Variants of a helical minibinder against a DUF721 domain-containing protein

A phenylalanine near the N terminus marks one end of the binding site on the target, a DUF721 domain-containing protein from an Omnitrophica bacterium. From there the site follows a leucine-rich helix and continues across strands bearing several arginines. All structures and outcomes here are computed predictions, not measurements, and real binding may differ.

Target sequence: MPDSFKESLHNLLQKLEKQKSQWERILNAWNRIGEKFKDYAHPALFRKGVLVIDVDDSNWLYFLNLKKKELLEELNKILTFPEIKEIRLRVR

Starting binder, 84 residues: MSKKERLRVLYKEIRALEKEESRLWKLLLRYLEQIAEKIAHPSSRNAKEAVRLVAKAQRAFAKWAKVQDKRMAVDIEAVEVQNE

Computed backbone of the complex, before any changes:
Amino acid sequence: MPDSFKESLHNLLQKLEKQKSQWERILNAWNRIGEKFKDYAHPALFRKGVLVIDVDDSNWLYFLNLKKKELLEELNKILTFPEIKEIRLRVR
Amino acid sequence: MSKKERLRVLYKEIRALEKEESRLWKLLLRYLEQIAEKIAHPSSRNAKEAVRLVAKAQRAFAKWAKVQDKRMAVDIEAVEVQNE
């Protein structure tokens, strides 16, 4: 196999691994936070620094909105990448 | 347009993008399987085919990534509309 083939395949596999690992790192950081309300709130998606978290009901939406800044700071303390710039909450 | 109508339009787009995202992911996996087969049975012909397949896989991944990014953007827009 040509050397350019091996490099192209390596680059493809690296891109695939990076895409998968970013989400896994966010989920791992979420699981390490020891606050009770994370049992009622679940990461849904992450794009360009925006993390969307689904909450079970409006009461949890209200309480987590009050703690958004603290949650953001705790998650980023654990993560070397990606950086979370904003948390948005959605009732599911 | 009402909030409910705006959300309906956005959810329709999200479903369409999820469908295309899934199609492209399956296509990428199929190319990766074919690449693995060419690597497992080395020959001059299989080496040339593997190069072409990697190029196809790279393009499929790039398209998949763009579709996923757009789907997430629309999904986030729907969160904003819901919270108005």

At the start, binder I39, A50, V51 and V54 surround that phenylalanine, target F5. Binder W25, F61, W64 and Q68 cover the target helix from L12 to Q19, and the binder stretch from D69 to N83 crosses the strands at target L45, R47, R88 and R90. Each variant is made from the working design, the best so far, and compared with it.

Q68Y is predicted to weaken binding to the target. Binder Q68, in the second helix, hydrogen bonds to target Q19, whereas tyrosine only rests against it. The ring may be a poor exchange for a flexible polar side chain here, even though binder M72 gains contact with target F46. Q68 stays.

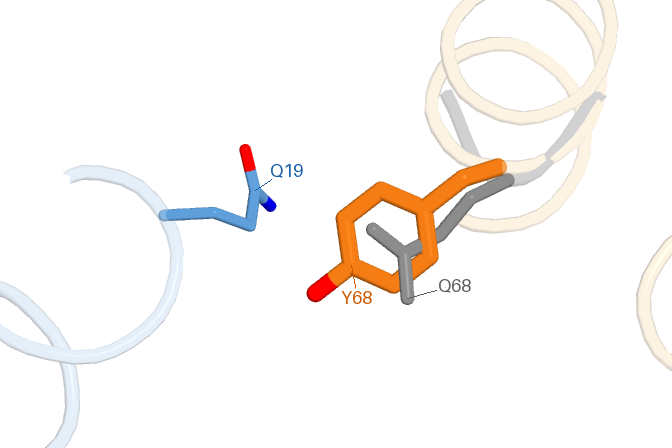
Q68Y beside target Q19, with the old side chain in gray, the new one in orange and the target in blue. In every panel, a dashed line is a polar contact in that particular model; the description keeps to bonds found in a majority of the models.

The next mutation is Q68K, and the result is modelled as a tighter binder than the working design. Lysine keeps the hydrogen bond to target Q19, and binder F61 now reaches Q19 too. A flexible hydrogen bond donor seems to suit this arrangement, perhaps helped by the added aromatic contact. Q68K is carried forward.

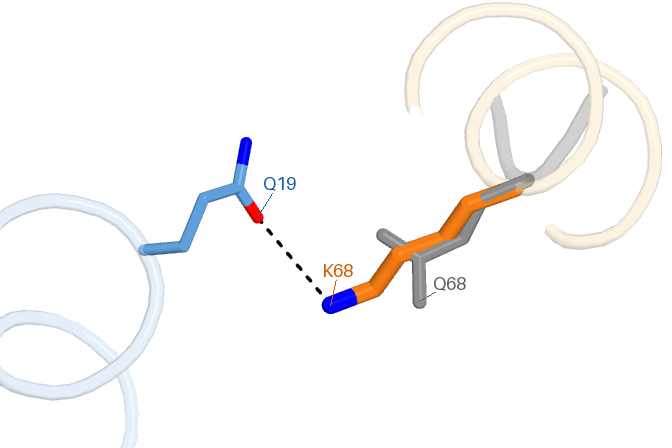
Q68K beside target Q19.

Given I39Y and R71E, the variant is expected to fall far short of the working design in binding. Binder I39, in the first helix, lies against target F5, while R71, in the second, only grazes target L45. The mutated binder cannot be placed reliably on the target, so there are no new contacts to read. Extra bulk near F5 or the charge reversal could be responsible. Neither mutation is kept.

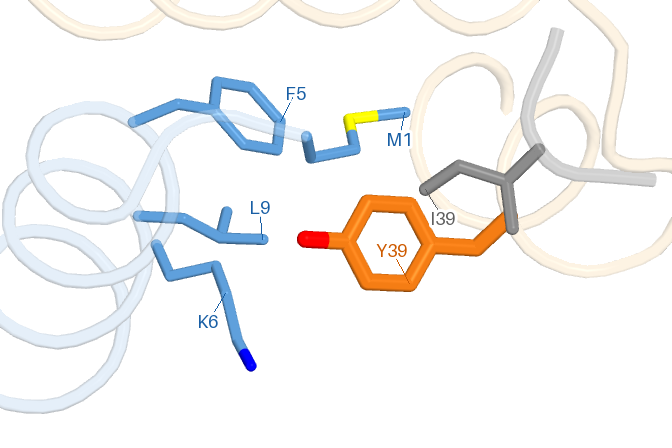
I39Y with target M1, F5, K6 and L9.

The A50M variant's predicted engagement with the target remains about steady. Methionine touches target M1 and F5 from the second helix, as alanine does, while binder A47 loses M1. The longer side chain appears to redistribute contact at this end of the site without adding much. A50 stays.

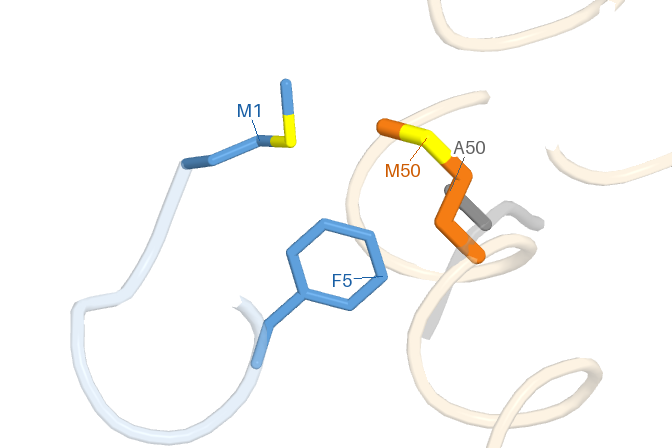
A50M with target M1 and F5.

The V54L variant, set against the working design, is a stronger binder in the prediction. Both side chains sit in the second helix against target F5, S8 and L9. Binder L28 gains target L16, and binder V51 loses F5. Leucine reaches a little farther and favors a helix more than valine does, so it may fill this largely nonpolar patch better. V54L is carried forward.

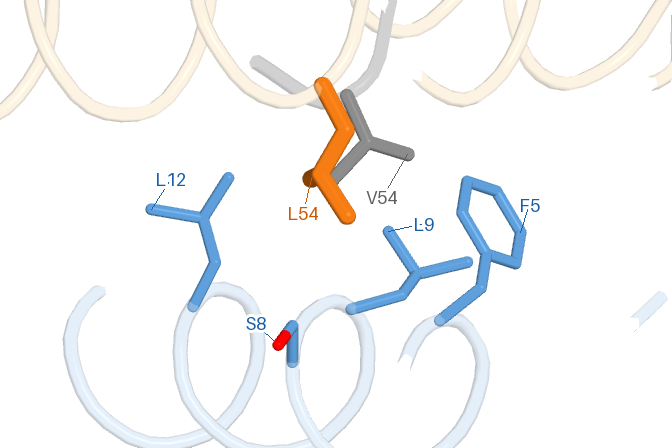
V54L with target F5, S8, L9 and L12.

For the K68Q variant, computed affinity relative to the working design falls. Binder K68 hydrogen bonds to target Q19, but the restored glutamine now hardly reaches it. Loss of that bond plausibly accounts for the drop in this background, and K68 stays.

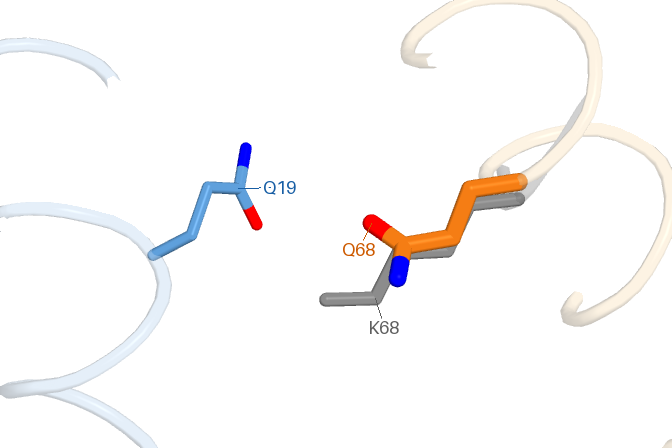
K68Q beside target Q19.

V79E is predicted to weaken binding greatly. Binder V79, late in the second helix, lies against target V52, R88 and R90. Glutamate keeps contact with R88 and forms salt bridges to it and to the target's own K68, but leaves V52 and R90. Elsewhere, binder E18 pairs with target R90 and R92 and binder L32 meets target L13, while binder F61 loses target Q19, and target R47 loses both its contact with binder A73 and its backbone hydrogen bond with binder D69. The new charge pairs seem to come at the price of a shifted, poorer fit. V79 stays.

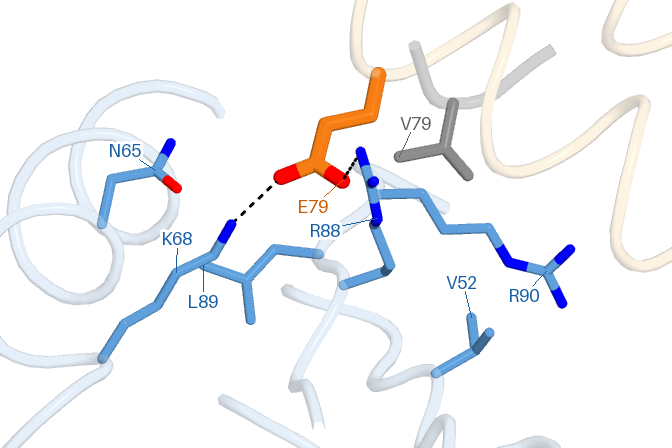
V79E with target V52, K68, R88 and R90.

Here A47L and V79Y are evaluated together, and the result is modelled as a much looser binder than the working design. Binder L47 adds target P2 to the M1 contact that alanine makes. At the other end of the second helix, Y79 touches target R88 and L89 but gives up V52 and R90. Target M1 trades binder A50 for I39, and the binder again loses the F61 contact with Q19 and the D69 backbone bond with R47. The resemblance to V79E suggests trouble at position 79, though A47L is not tested alone. Both are dropped.

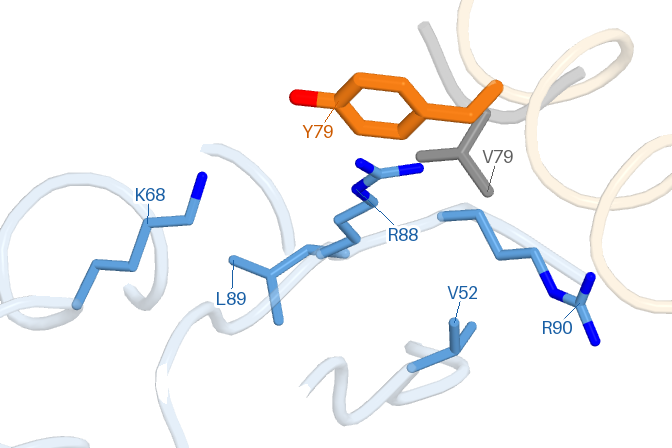
V79Y with target V52, R88, L89 and R90.

Given L54F, the variant is expected to bind far less well than the working design. Phenylalanine retains leucine's contacts with target F5, S8 and L9 and extends to L12, while distant binder M72 loses target L45. The rigid ring may be too large for the space between the helices, disturbing the fit farther along. L54 stays.

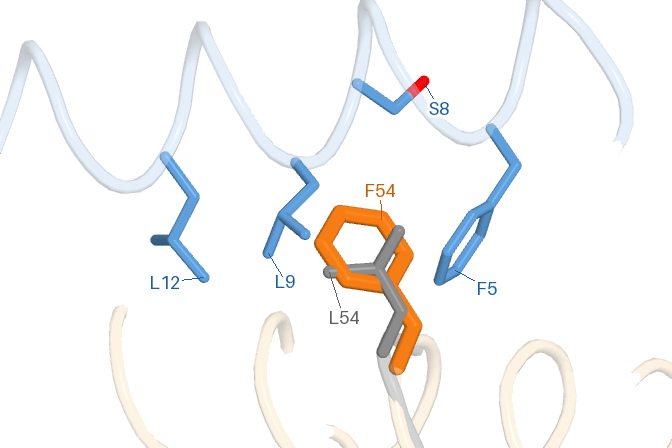
L54F with target F5, S8, L9 and L12.

With I39V and L54P, predicted engagement with the target fades. Binder V39 still meets target F5, and P54 keeps F5 and S8 but loses L9. Binder I35 picks up L9, while binder L28 parts from target L16. Proline lacks the backbone NH that a helix relies on, making it the likelier cause, though the mutations are not separated. Neither is kept.

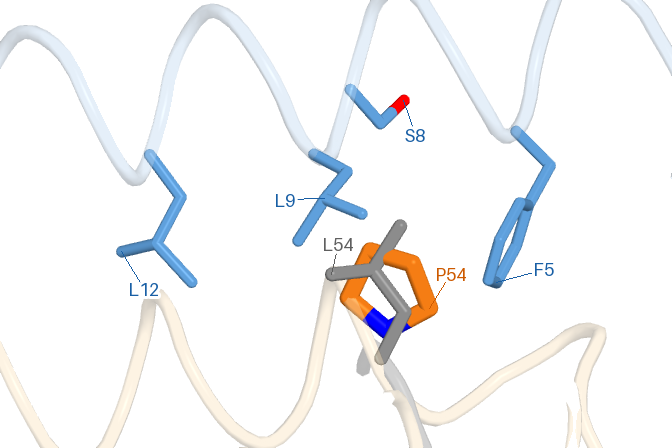
L54P with target F5, S8, L9 and L12.

The A57V variant, set against the working design, is computed to be a far weaker binder. Binder A57, in the second helix, only brushes target L12, and valine makes full contact with it. Around it, binder L28, L54 and F61 lose target L16, S8 and Q19, respectively. The branched side chain probably acts as a wedge where the helices need to approach closely. A57 stays.

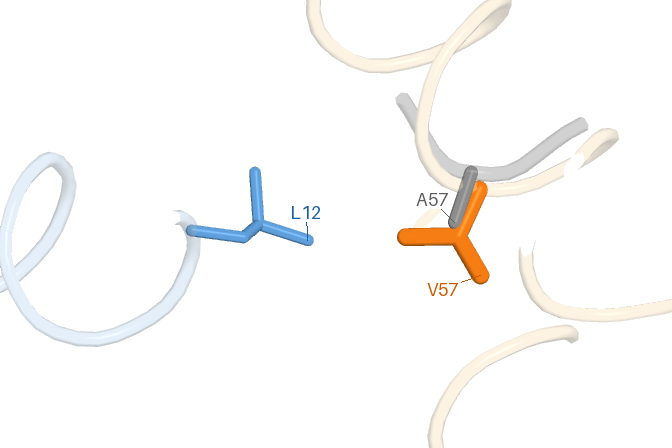
A57V beside target L12.

For the variant with M72L and D75E, predicted affinity rises above that of the working design. Both positions face the target strands from the second helix. Leucine keeps methionine's contacts with target L45 and R47, and glutamate keeps aspartate's contact with L45 and salt bridge to target R90. Binder V79 loses target R88. These contacts do not explain the gain; a less flexible hydrophobic side chain or a longer reach to R90 might. Both mutations are carried forward, with the credit undivided.

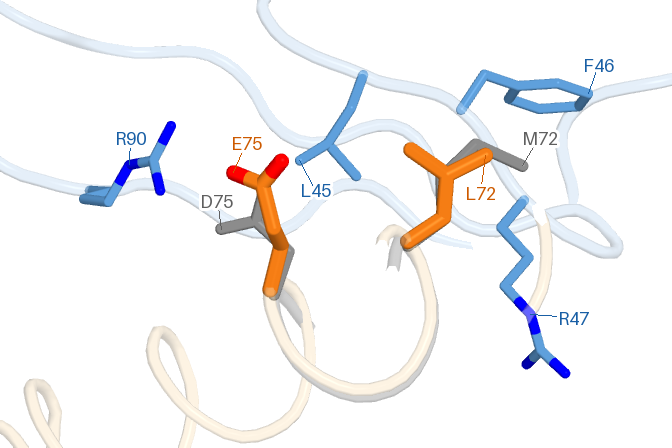
M72L and D75E with target L45, F46, R47 and R90.

L29M leaves predicted binding essentially unchanged. Neither leucine nor methionine at this position in the binder's first helix makes lasting contact with the target, which fits a neutral exchange of similar side chains. L29 stays.

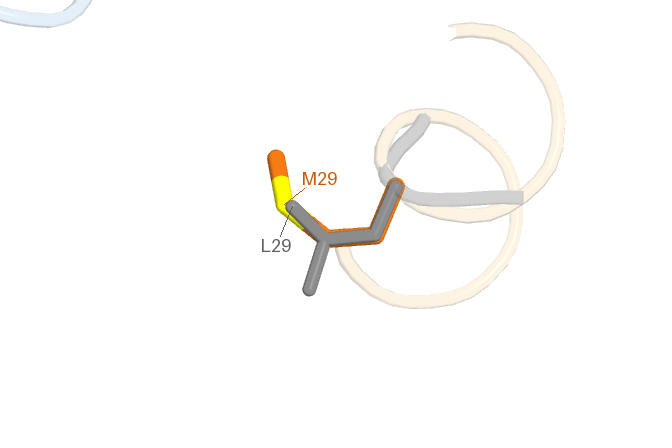
L29M, with no target residue near enough to be drawn.

The mutation under evaluation is Q82E, and the result is modelled as about as tight a binder as the working design. Binder Q82, near the C terminus, skims target R90 and V91, and glutamate skims only R90. No salt bridge forms, so the added charge is probably too loosely placed to matter. Q82 stays.

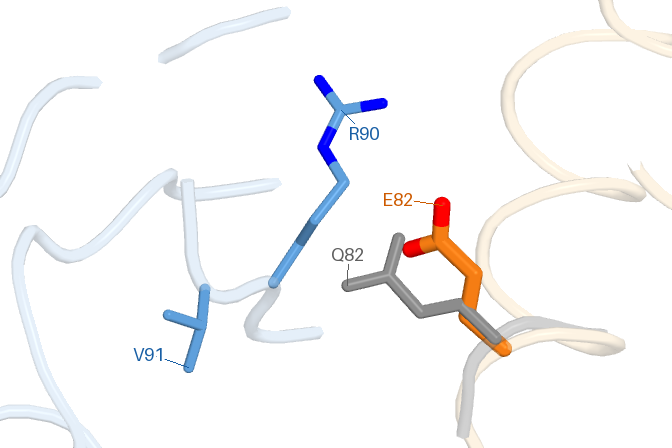
Q82E with target R90 and V91.

Given K68E and E80Q, the variant is expected to fall short of the working design in binding. Binder E68 still hydrogen bonds to target Q19, while Q80 offers target R88 a hydrogen bond in place of a salt bridge and close packing. Binder W25 gains target K20. The lost charge pair may be the cost, but the charge reversal at binder position 68 could contribute. Both are dropped.

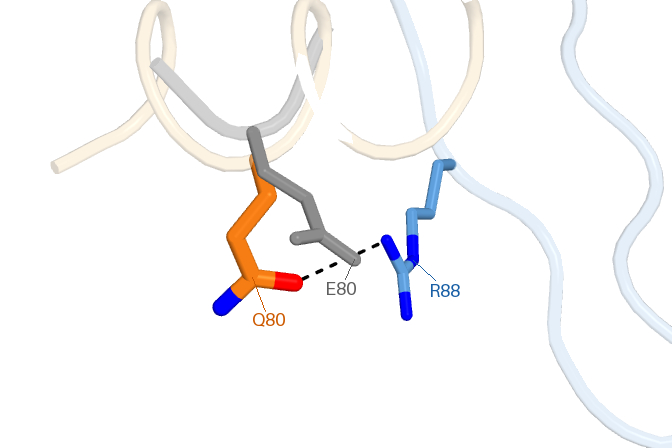
E80Q beside target R88.

With K68Q, now made alongside L72 and E75, predicted engagement with the target intensifies. Binder position 68 gives up its hydrogen bond to target Q19 and lies against target R47 instead. Binder Y11 gains contact with target R90 and a hydrogen bond to the V91 backbone, and binder L32 reaches target L13. In exchange, R47 loses binder A73 and its backbone bond with binder D69, and binder E75 leaves target L45. The same mutation is unfavorable before M72L and D75E, so that pair may permit a different seating that brings the first helix onto the strands. K68Q is carried forward.

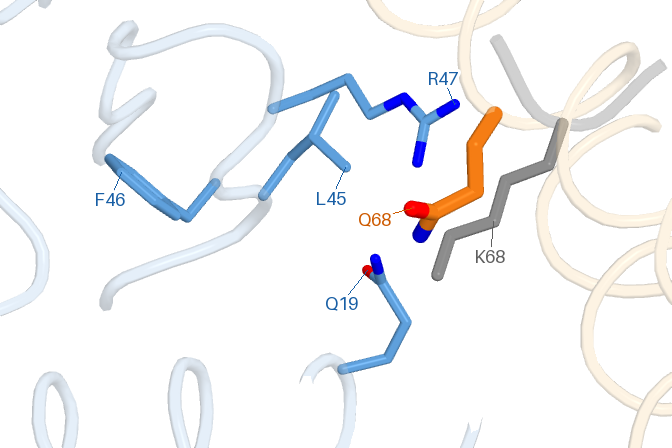
K68Q with target Q19, L45, F46 and R47.

The A50Y variant, set against the working design, is predicted to be a much weaker binder. Binder A50 touches target F5; tyrosine also reaches M1 and hydrogen bonds to the F5 backbone. Binder I35 and E75 gain packing with target L9 and R90, respectively, but binder I39 and L54 both lose F5. Since flexible methionine is tolerated here in an earlier background, the likely problem is a rigid ring displacing its neighbors from F5. A50 stays.

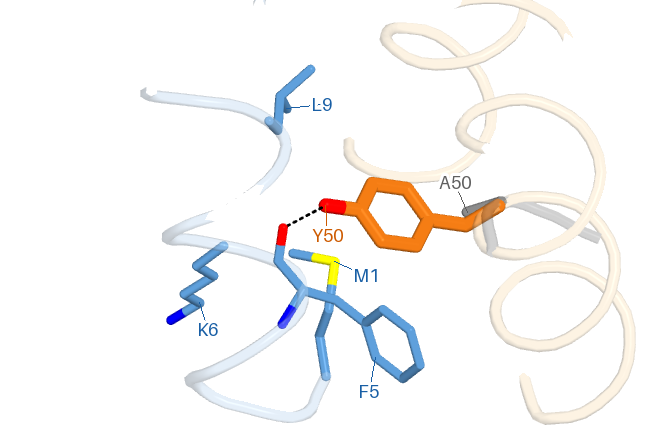
A50Y with target M1, F5, K6 and L9.

For the Y11W variant, computed affinity stays roughly level with the working design. Tryptophan lies across target R90, V91 and R92 but lacks tyrosine's hydrogen bond to the V91 backbone, and binder E75 gains packing against R90. Broader contact may offset the lost bond. Y11 stays.

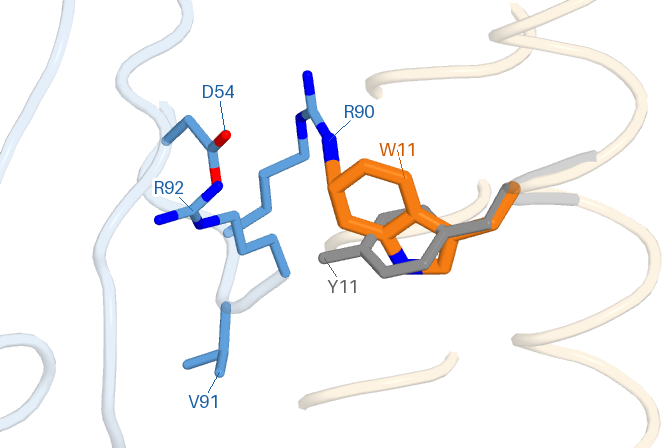
Y11W with target D54, R90, V91 and R92.

The best design overall carries V54L, M72L and D75E, with position 68 back at its original glutamine. It is predicted to bind far better than the start, and its interface is modelled with confidence.

Final binder: MSKKERLRVLYKEIRALEKEESRLWKLLLRYLEQIAEKIAHPSSRNAKEAVRLLAKAQRAFAKWAKVQDKRLAVEIEAVEVQNE

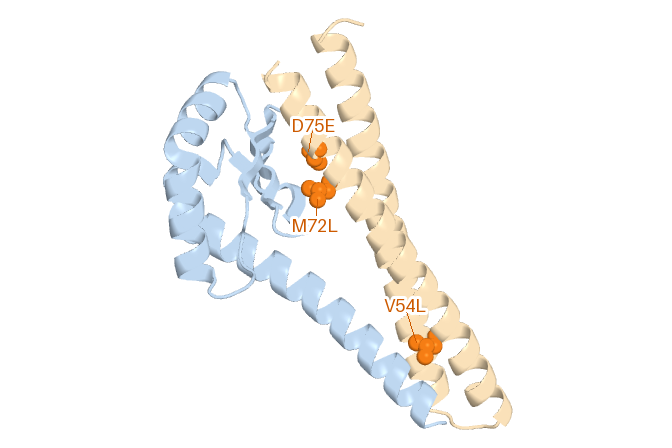
The final complex, with the target in pale blue, the binder in pale orange and side chains that differ from the start as orange spheres.

Along the target helix, the predictions favor a closely fitted hydrophobic face. Binder I39, A50, V51 and L54 enclose target F5, with leucine preferred to valine or phenylalanine at 54. Binder W25, L28, L32, F61 and W64 cover target L12 through Q19, and position 57 does best kept small. Tyrosine at 50, phenylalanine at 54 and valine at 57 all add local contact yet sharply lower predicted binding, and proline within the helix is suspect.

Across the strands, the predictions favor compact aliphatic side chains flanked by acids: L72 together with E75 against target L45, R47 and R90, D69 paired with target R47 and K48, and valine at 79, where variants bearing glutamate or tyrosine fare much worse. Either tyrosine or tryptophan at binder position 11 can cover target R90 and R92. Binder position 68 suits a flexible polar residue, lysine with M72 and D75 but glutamine with L72 and E75, so it is worth retesting when its neighbors change. Above all, the predictions argue against adding bulk or a salt bridge at the expense of the surrounding fit.